The target is a DUF3077 domain-containing protein from Pseudomonas.

Target sequence: MNTLSQVFTQPSTFGQTTSGAPLYSVQAGLPLSEVLEQVAINLDNAAVLCAETVDADLQTGRSMNQIIAQLVEASRGLIDAALDGCNHPGHLLDEVL

Starting minibinder sequence: SEEAAARARVRRLIRRFQSLIDALRELHRRFVGGPELDERYERRSEAPDEAERRRAFAAELRRLLGMFQEVIQAMLDDLRRAA

Modelled complex:
């Protein structure tokens, strides 16, 4: 059993309302391998959308740009949650049952 | 110990991902997704260099994504060796 297979997320927030409150939170307990796979998917989709903005009309291009920003923010949230899990492997506190 | 060293290496790789994503966020803010660029879109006027800036951002995004993919592959390869 290697150390990377033992890394699980701790909650981490991303996205903000106008007042600065967090919008989203990464769930605790996600394995690092799944986090990395989802980040790769998010960034690949962002690259596809970025290519499509070149020929998009104004309104469509604006929407694609907003989606790109959201994919990057979600990827940051996923990575932050994995780092927190690496720093705090708190598996023992869940044995209440 | 060997487990502590492996965990520290994983932590450093994850922090490298954080830094690359932060660089991508800043690039997006400055050239494509910043508030000033959004205002130009809302006015429905095309800045003279808009298409060129979008192409430049697309090229830089692809370059950064290539770097992310290389780091991800190196981490996955390390996981297989450590198993």
């Amino acid at each position: 059993m290697n150390t990377l297979s033992q890394v699980f997320t701790q909650p981490s927030t991303f996205g903000q309302t106008t007042s600065g409150a967090p919008l989203y939170s990464v769930q605790a307990g996600l394995p690092l391998s799944e986090v990395l796979e989802q980040v790769a998917i998010n960034l690949d989709n962002a690259a596809v959308l970025c290519a499509e903005t070149v020929d998009a009309d104004l309104q469509t291009g604006r929407s694609m740009n907003q989606i790109i920003a959201q994919l990057v923010e979600a990827s940051r949230g996923l990575i932050d949650a994995a780092l927190d899990g690496c720093n705090h492997p708190g598996h023992l506190l869940d044995e209440v049952l | 110990s060997e487990e502590a060293a492996a965990r520290a290496r994983v932590r450093r790789l994850i922090r490298r991902f954080q830094s690359l994503i932060d660089a991508l966020r800043e690039l997006h803010r400055r050239f494509v997704g910043g508030p000033e660029l959004d205002e130009r879109y809302e006015r429905r006027s095309e800045a003279p260099d808009e298409a060129e800036r979008r192409r430049a951002f697309a090229a830089e995004l692809r370059r950064l994504l290539g770097m992310f993919q290389e780091v991800i592959q190196a981490m996955l390869d390390d996981l297989r060796r450590a198993a």

All structures and binding outcomes here are computational predictions, and none has been measured.

## Trial 1: Position 7

Changing binder Arg7 to Lys, in helix 1, lowers predicted affinity, so the starting design remains the parent sequence. The arginine only grazes target Thr3 and Cys86, and the lysine variant cannot be placed reliably on the target. Such faint contacts do not explain why a mutation that preserves charge does harm.

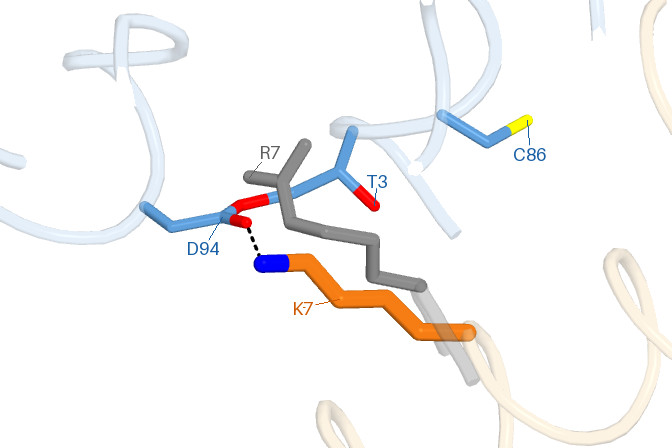
Arg7 to Lys near target Thr3, Cys86 and Asp94, with the old side chain in gray, the new one in orange and target residues in blue. Dashes in these pictures mark polar contacts in a single prediction; only those that persist from model to model count as bonds in the text.

## Trial 2: Position 18

With Gln18 to Arg in helix 1, the binder is predicted to bind better, and the mutation is kept. Glutamine lies against target Ile79 and hydrogen-bonds to Asp80. Arginine retains Ile79, forms a salt bridge with Asp80 and also rests against target Arg76. The charge pair plausibly outweighs any repulsion from Arg76. Elsewhere, binder His28 gains a hydrogen bond to the backbone of target Asn65.

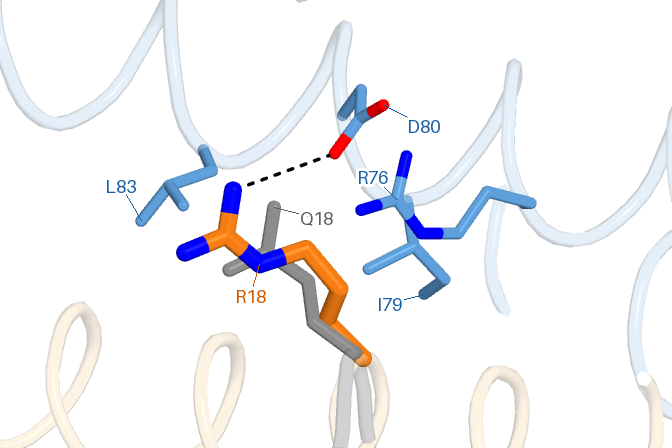
Gln18 to Arg, with target Arg76, Ile79, Asp80 and Leu83.

## Trial 3: Positions 10, 46, 58 and 76

Val10 to Phe, Glu46 to Gln, Ala58 to Gly and Leu76 to Met together decrease predicted affinity sharply, and all are dropped. In the parent sequence, Val10 meets target Thr3 and Leu4, Ala58 meets target Cys50, and Leu76 meets target Leu36 and Glu37. Binder Glu46 has no consistent partner. The variant yields no trustworthy model of the complex. Phenylalanine may crowd its site, or glycine may loosen helix 3, but neither is tested alone.

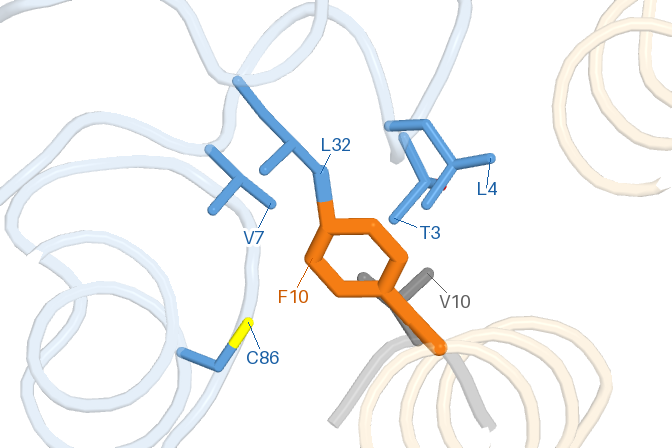
Val10 to Phe, with target Thr3, Leu4, Val7, Leu32 and Cys86.

## Trial 4: Positions 61 and 69

Two helix 3 mutations, Leu61 to Gln and Gln69 to Arg, increase predicted affinity and join the parent sequence. Gln61 preserves leucine's contact with target Cys50, adding Ile68 and a hydrogen bond to Asn65. Where Gln69 only brushes target Ala40 and Asp44, Arg69 lies against both and forms a salt bridge with the aspartate. Each new side chain finds a polar partner, so either or both could account for the gain.

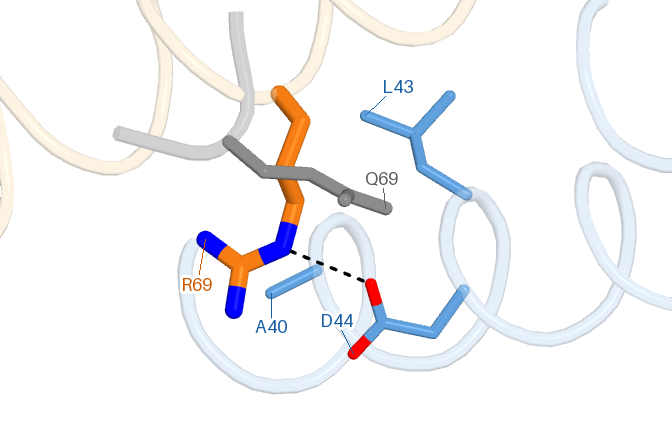
Gln69 to Arg, with target Ala40, Leu43 and Asp44.

## Trial 5: Position 3

Glu3 to Lys leaves predicted affinity about the same and is not kept. The glutamate, at the start of helix 1, rests on target Thr3, which the lysine hardly reaches. Tolerance of a full charge reversal suggests that charge matters little here.

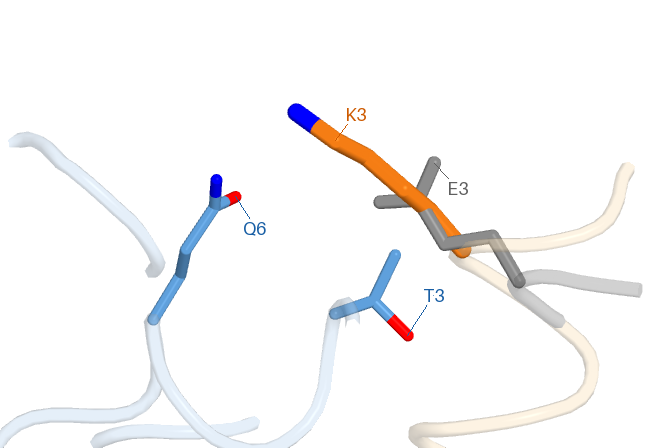
Glu3 to Lys, with target Thr3 and Gln6.

## Trial 6: Position 68

The binder carrying Phe68 to Met in helix 3 is predicted to bind far better and becomes the parent sequence. Phenylalanine contacts target Leu43, while methionine reaches both Leu43 and Val72. Binder Phe17 also picks up Leu43. A flexible, unbranched side chain probably fits between these hydrophobic residues more easily than a rigid ring does.

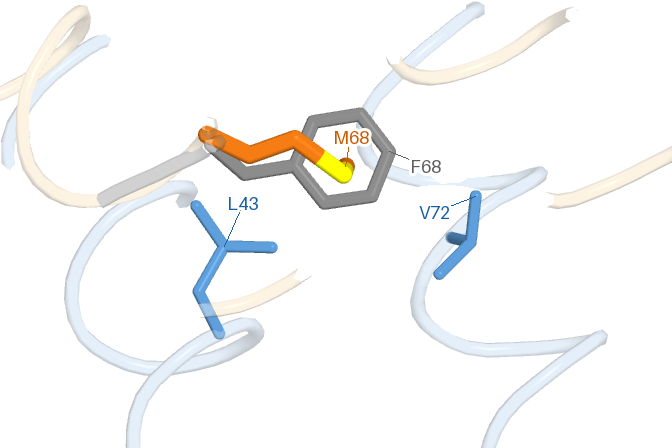
Phe68 to Met, with target Leu43 and Val72.

## Trial 7: Position 28

Predicted binding is essentially unchanged by His28 to Tyr in helix 1, so histidine stays. Histidine touches target Asn65 and Ala69, whereas tyrosine keeps only Ala69, and binder Met68 loses target Val72. The larger ring finds no new partner.

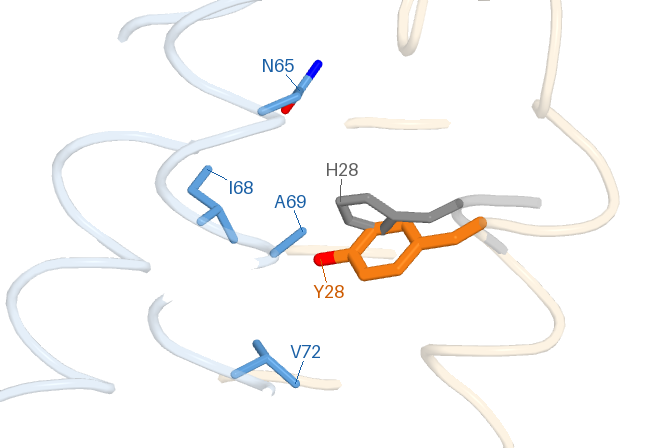
His28 to Tyr, with target Asn65, Ile68, Ala69 and Val72.

## Trial 8: Positions 17, 18, 25 and 82

Combining Phe17 to Trp, Arg18 to Trp, Arg25 to Ser and Ala82 to Gln makes no clear difference to predicted affinity, and none is retained. Trp17 adds target Ser75 to phenylalanine's contacts with Val39, Leu43 and Ile79. Binder positions 18 and 25 give up their salt bridges to target Asp80 and Glu73, and position 82 loses a backbone hydrogen bond to target Asn2. New contacts, including those between helix 1 and target Leu97, may offset these losses.

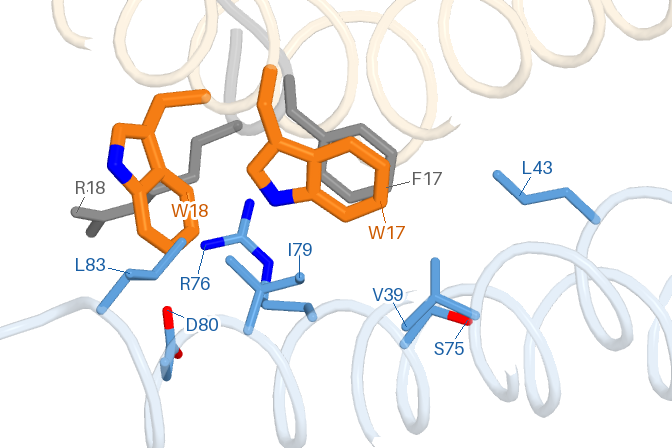
Phe17 to Trp and Arg18 to Trp, with target residues including Val39, Leu43, Ser75, Ile79 and Asp80.

## Trial 9: Positions 7, 10, 18 and 62

With Arg7 to Phe, Val10 to Leu, Arg18 to Lys and Arg62 to Gln, predicted affinity increases, and all four are carried forward. Arg7 makes only glancing contacts, but Phe7 settles among target Thr3, Leu4, Val7 and Cys86. In helix 3, Gln62 lies against target Ala47 and Cys50, where arginine only skims Cys50. Leu10 preserves the contact with target Leu4, and Lys18 the salt bridge to target Asp80. Closer packing at positions 7 and 62 is a likely explanation, though neither mutation is isolated.

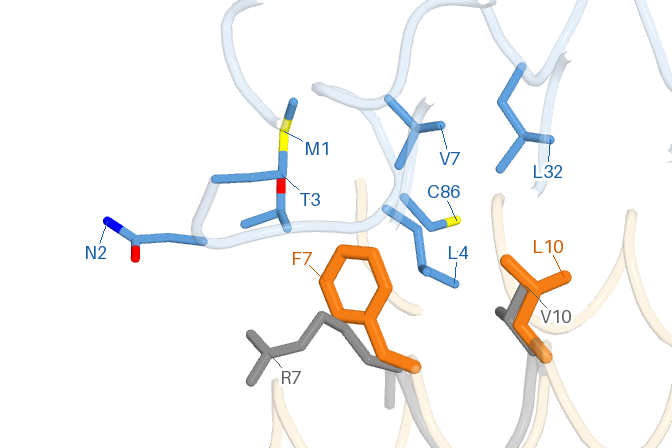
Arg7 to Phe and Val10 to Leu, with target residues including Thr3, Leu4, Val7 and Cys86.

## Trial 10: Positions 3, 61, 72 and 76

A variant with Glu3 to Ser, Gln61 to Ile, Ile72 to Tyr and Leu76 to Met is predicted to bind much worse and is discarded. Ile61 touches target Ala47 and Cys50 but loses Ile68 and the hydrogen bond to Asn65. Tyr72 trades target Val39 for Glu37, Met76 adds target Ser33, and Ser3 hydrogen-bonds to the backbone of target Asn2. The missing bond at position 61 and the bulk at position 72 are both plausible causes, but this trial cannot separate the four mutations.

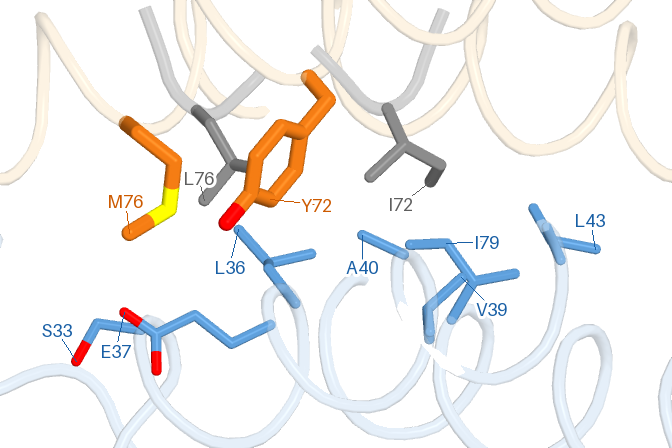
Ile72 to Tyr and Leu76 to Met, with target residues including Ser33, Leu36, Glu37, Val39 and Ala40.

## Trial 11: Position 18

Returning Lys18 to Arg gives about the same predicted affinity, and lysine stays. Both form the salt bridge with target Asp80, although arginine here no longer lies against target Arg76. The positive charge seems to matter more than which residue supplies it, and the gain in trial 9 probably comes from the other mutations.

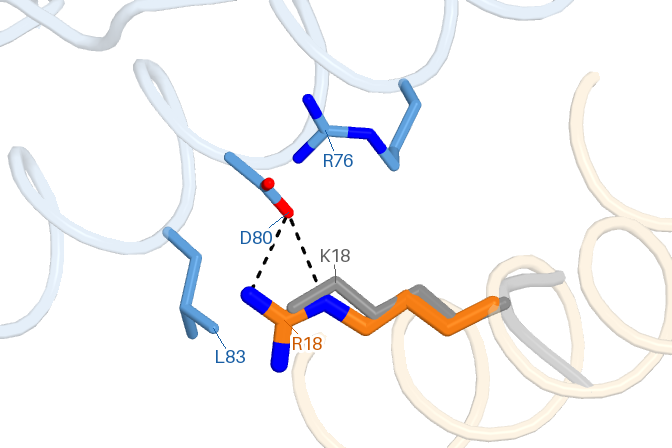
Lys18 to Arg, with target Arg76, Asp80 and Leu83.

## Trial 12: Positions 58 and 65

Ala58 to Phe and Leu65 to Phe, both in helix 3, cause a large decrease in predicted affinity and are rejected. Phe58 leans on target Val54, which alanine only grazes. Leu65 contacts target Ala46, while Phe65 also reaches Leu43, Ile68 and Val72. However, binder His28, Ser45 and Arg54 lose their respective links to target Asn65, Leu58 and Thr53. The rings may wedge the surfaces apart, adding local contacts at the expense of the wider fit.

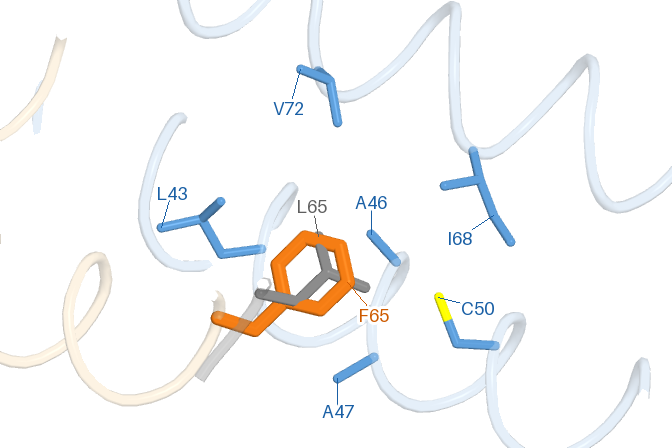
Leu65 to Phe, with target residues including Leu43, Ala46, Ile68 and Val72.

## Trial 13: Positions 38 and 65

After Asp38 to Glu and Leu65 to His, the binder is predicted to bind worse, so the parent sequence stands. In helix 2, Glu38 keeps the salt bridge to target Arg62 but loses aspartate's close packing against it. His65 retains target Ala46 and adds Cys50, while binder Gln61 loses target Ile68. A polar ring may suit this largely nonpolar patch poorly, though the mutation at position 38 could also contribute.

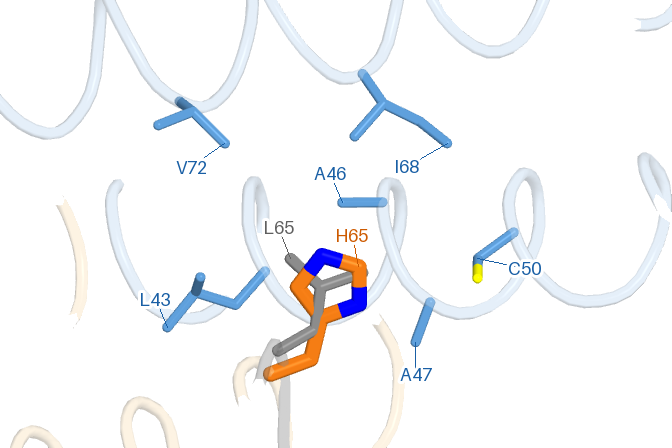
Leu65 to His, with target residues including Ala46, Cys50 and Ile68.

## Trial 14: Position 65

Leu65 to Ala alone greatly decreases predicted affinity, and leucine is retained. Alanine loses the contact with target Ala46 and finds no stable replacement, while binder Glu42 and Ser45 lose target Leu58. Together with the phenylalanine and histidine variants, this suggests that the site needs a medium-sized aliphatic side chain, and that leucine matters more than its modest contact implies.

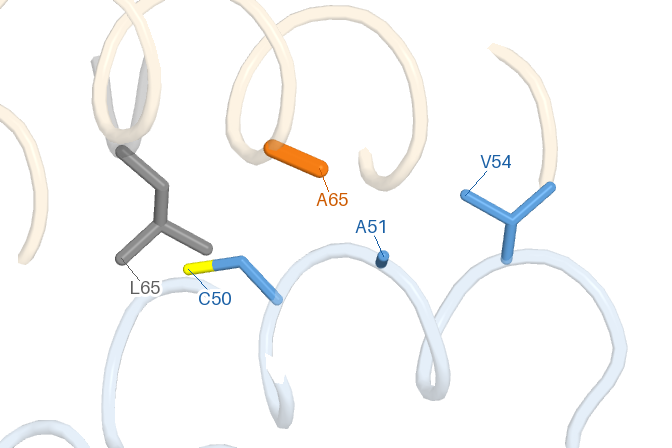
Leu65 to Ala, with the old binder overlaid on the new pose and target Cys50, Ala51 and Val54 drawn.

## Trial 15: Position 24

Leu24 to Trp in helix 1 has no appreciable effect on predicted binding and is not adopted. Tryptophan keeps leucine's contact with target Val72 and extends to Ala69. Meanwhile, binder Ile21 loses Val72, and binder Phe17 exchanges target Leu43 for Ser75. The extra bulk appears to redistribute the packing without improving it.

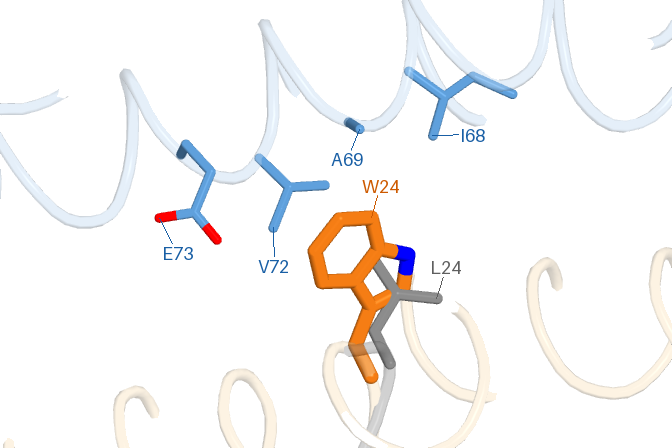
Leu24 to Trp, with target Ile68, Ala69, Val72 and Glu73.

## Trial 16: Position 62

With Gln62 to His in helix 3, predicted affinity holds about level, and glutamine stays. Both side chains lie against target Ala47 and Cys50, so either seems able to cover this surface. Binder Asp38 loses its salt bridge to target Arg62 at no evident cost.

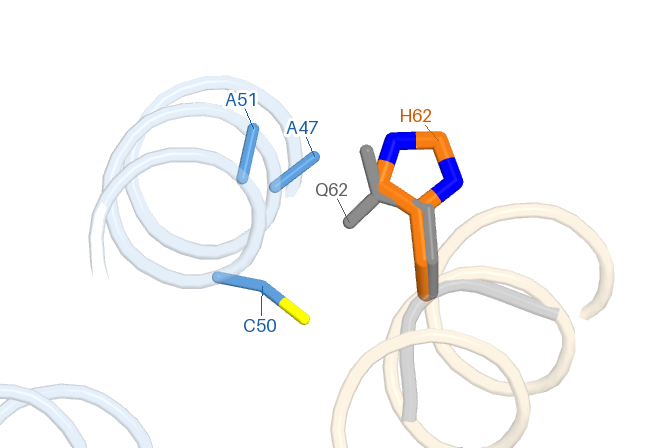
Gln62 to His, with target Ala47, Cys50 and Ala51.

## Trial 17: Positions 7, 25, 45 and 78

A binder with Phe7 to His, Arg25 to Tyr, Ser45 to Arg and Asp78 to Asn is predicted to bind about as well as the parent sequence, which is kept. His7 gives up target Thr3, Val7 and Cys86 but holds Leu4, adds Met1 and hydrogen-bonds to the backbone of Asn2. Tyr25 loses the salt bridge to target Glu73. Position 45 still meets target Leu58, and position 78 still only skims target Leu4. As in trial 8, the bridge to Glu73 looks dispensable, although other changes may compensate.

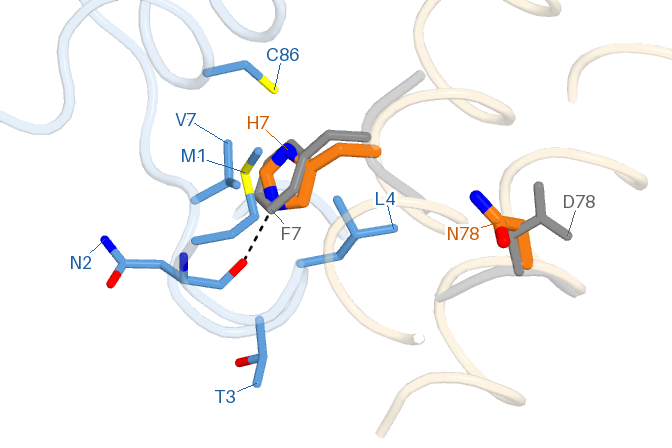
Phe7 to His and Asp78 to Asn, with target Met1, Asn2, Thr3, Leu4, Val7 and Cys86.

## The final design

The best design is the one from trial 9, which has a confidently modelled interface and is predicted to bind far better than the start. Its net mutations are Arg7 to Phe, Val10 to Leu, Gln18 to Lys, Leu61 to Gln, Arg62 to Gln, Phe68 to Met and Gln69 to Arg.

Final sequence: SEEAAAFARLRRLIRRFKSLIDALRELHRRFVGGPELDERYERRSEAPDEAERRRAFAAEQQRLLGMMREVIQAMLDDLRRAA

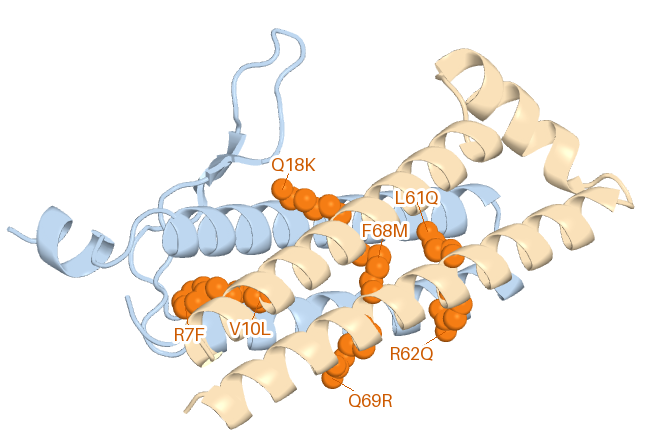
The final complex, with the target in pale blue, the binder in pale orange and side chains that differ from the start as orange spheres.

## What this target wants from a binder

The predictions favor closely fitted hydrophobic side chains in the middle of helix 3. The clearest evidence is for a flexible methionine at binder position 68, reaching target Leu43 and Val72, and a leucine at position 65, against target Ala46. Binder Ile14, Phe17, Ile21, Ile72, Leu76 and Leu79 extend this nonpolar face, though none is varied alone.

Around that face, the predictions favor lysine or arginine at position 18 to pair with target Asp80. Combined mutations also support glutamine at 61 to hydrogen-bond with target Asn65, arginine at 69 to pair with target Asp44, and a ring at 7 beside target Leu4. Glutamine and histidine serve about equally at 62.

The predictions argue against shrinking Leu65 to alanine. They also disfavor the combinations that put rings at 65, glycine or phenylalanine at 58, or isoleucine at 61 alongside tyrosine at 72. Larger rings at 24 and 28 bring no predicted benefit, so matching shape and charge appears more useful here than adding bulk.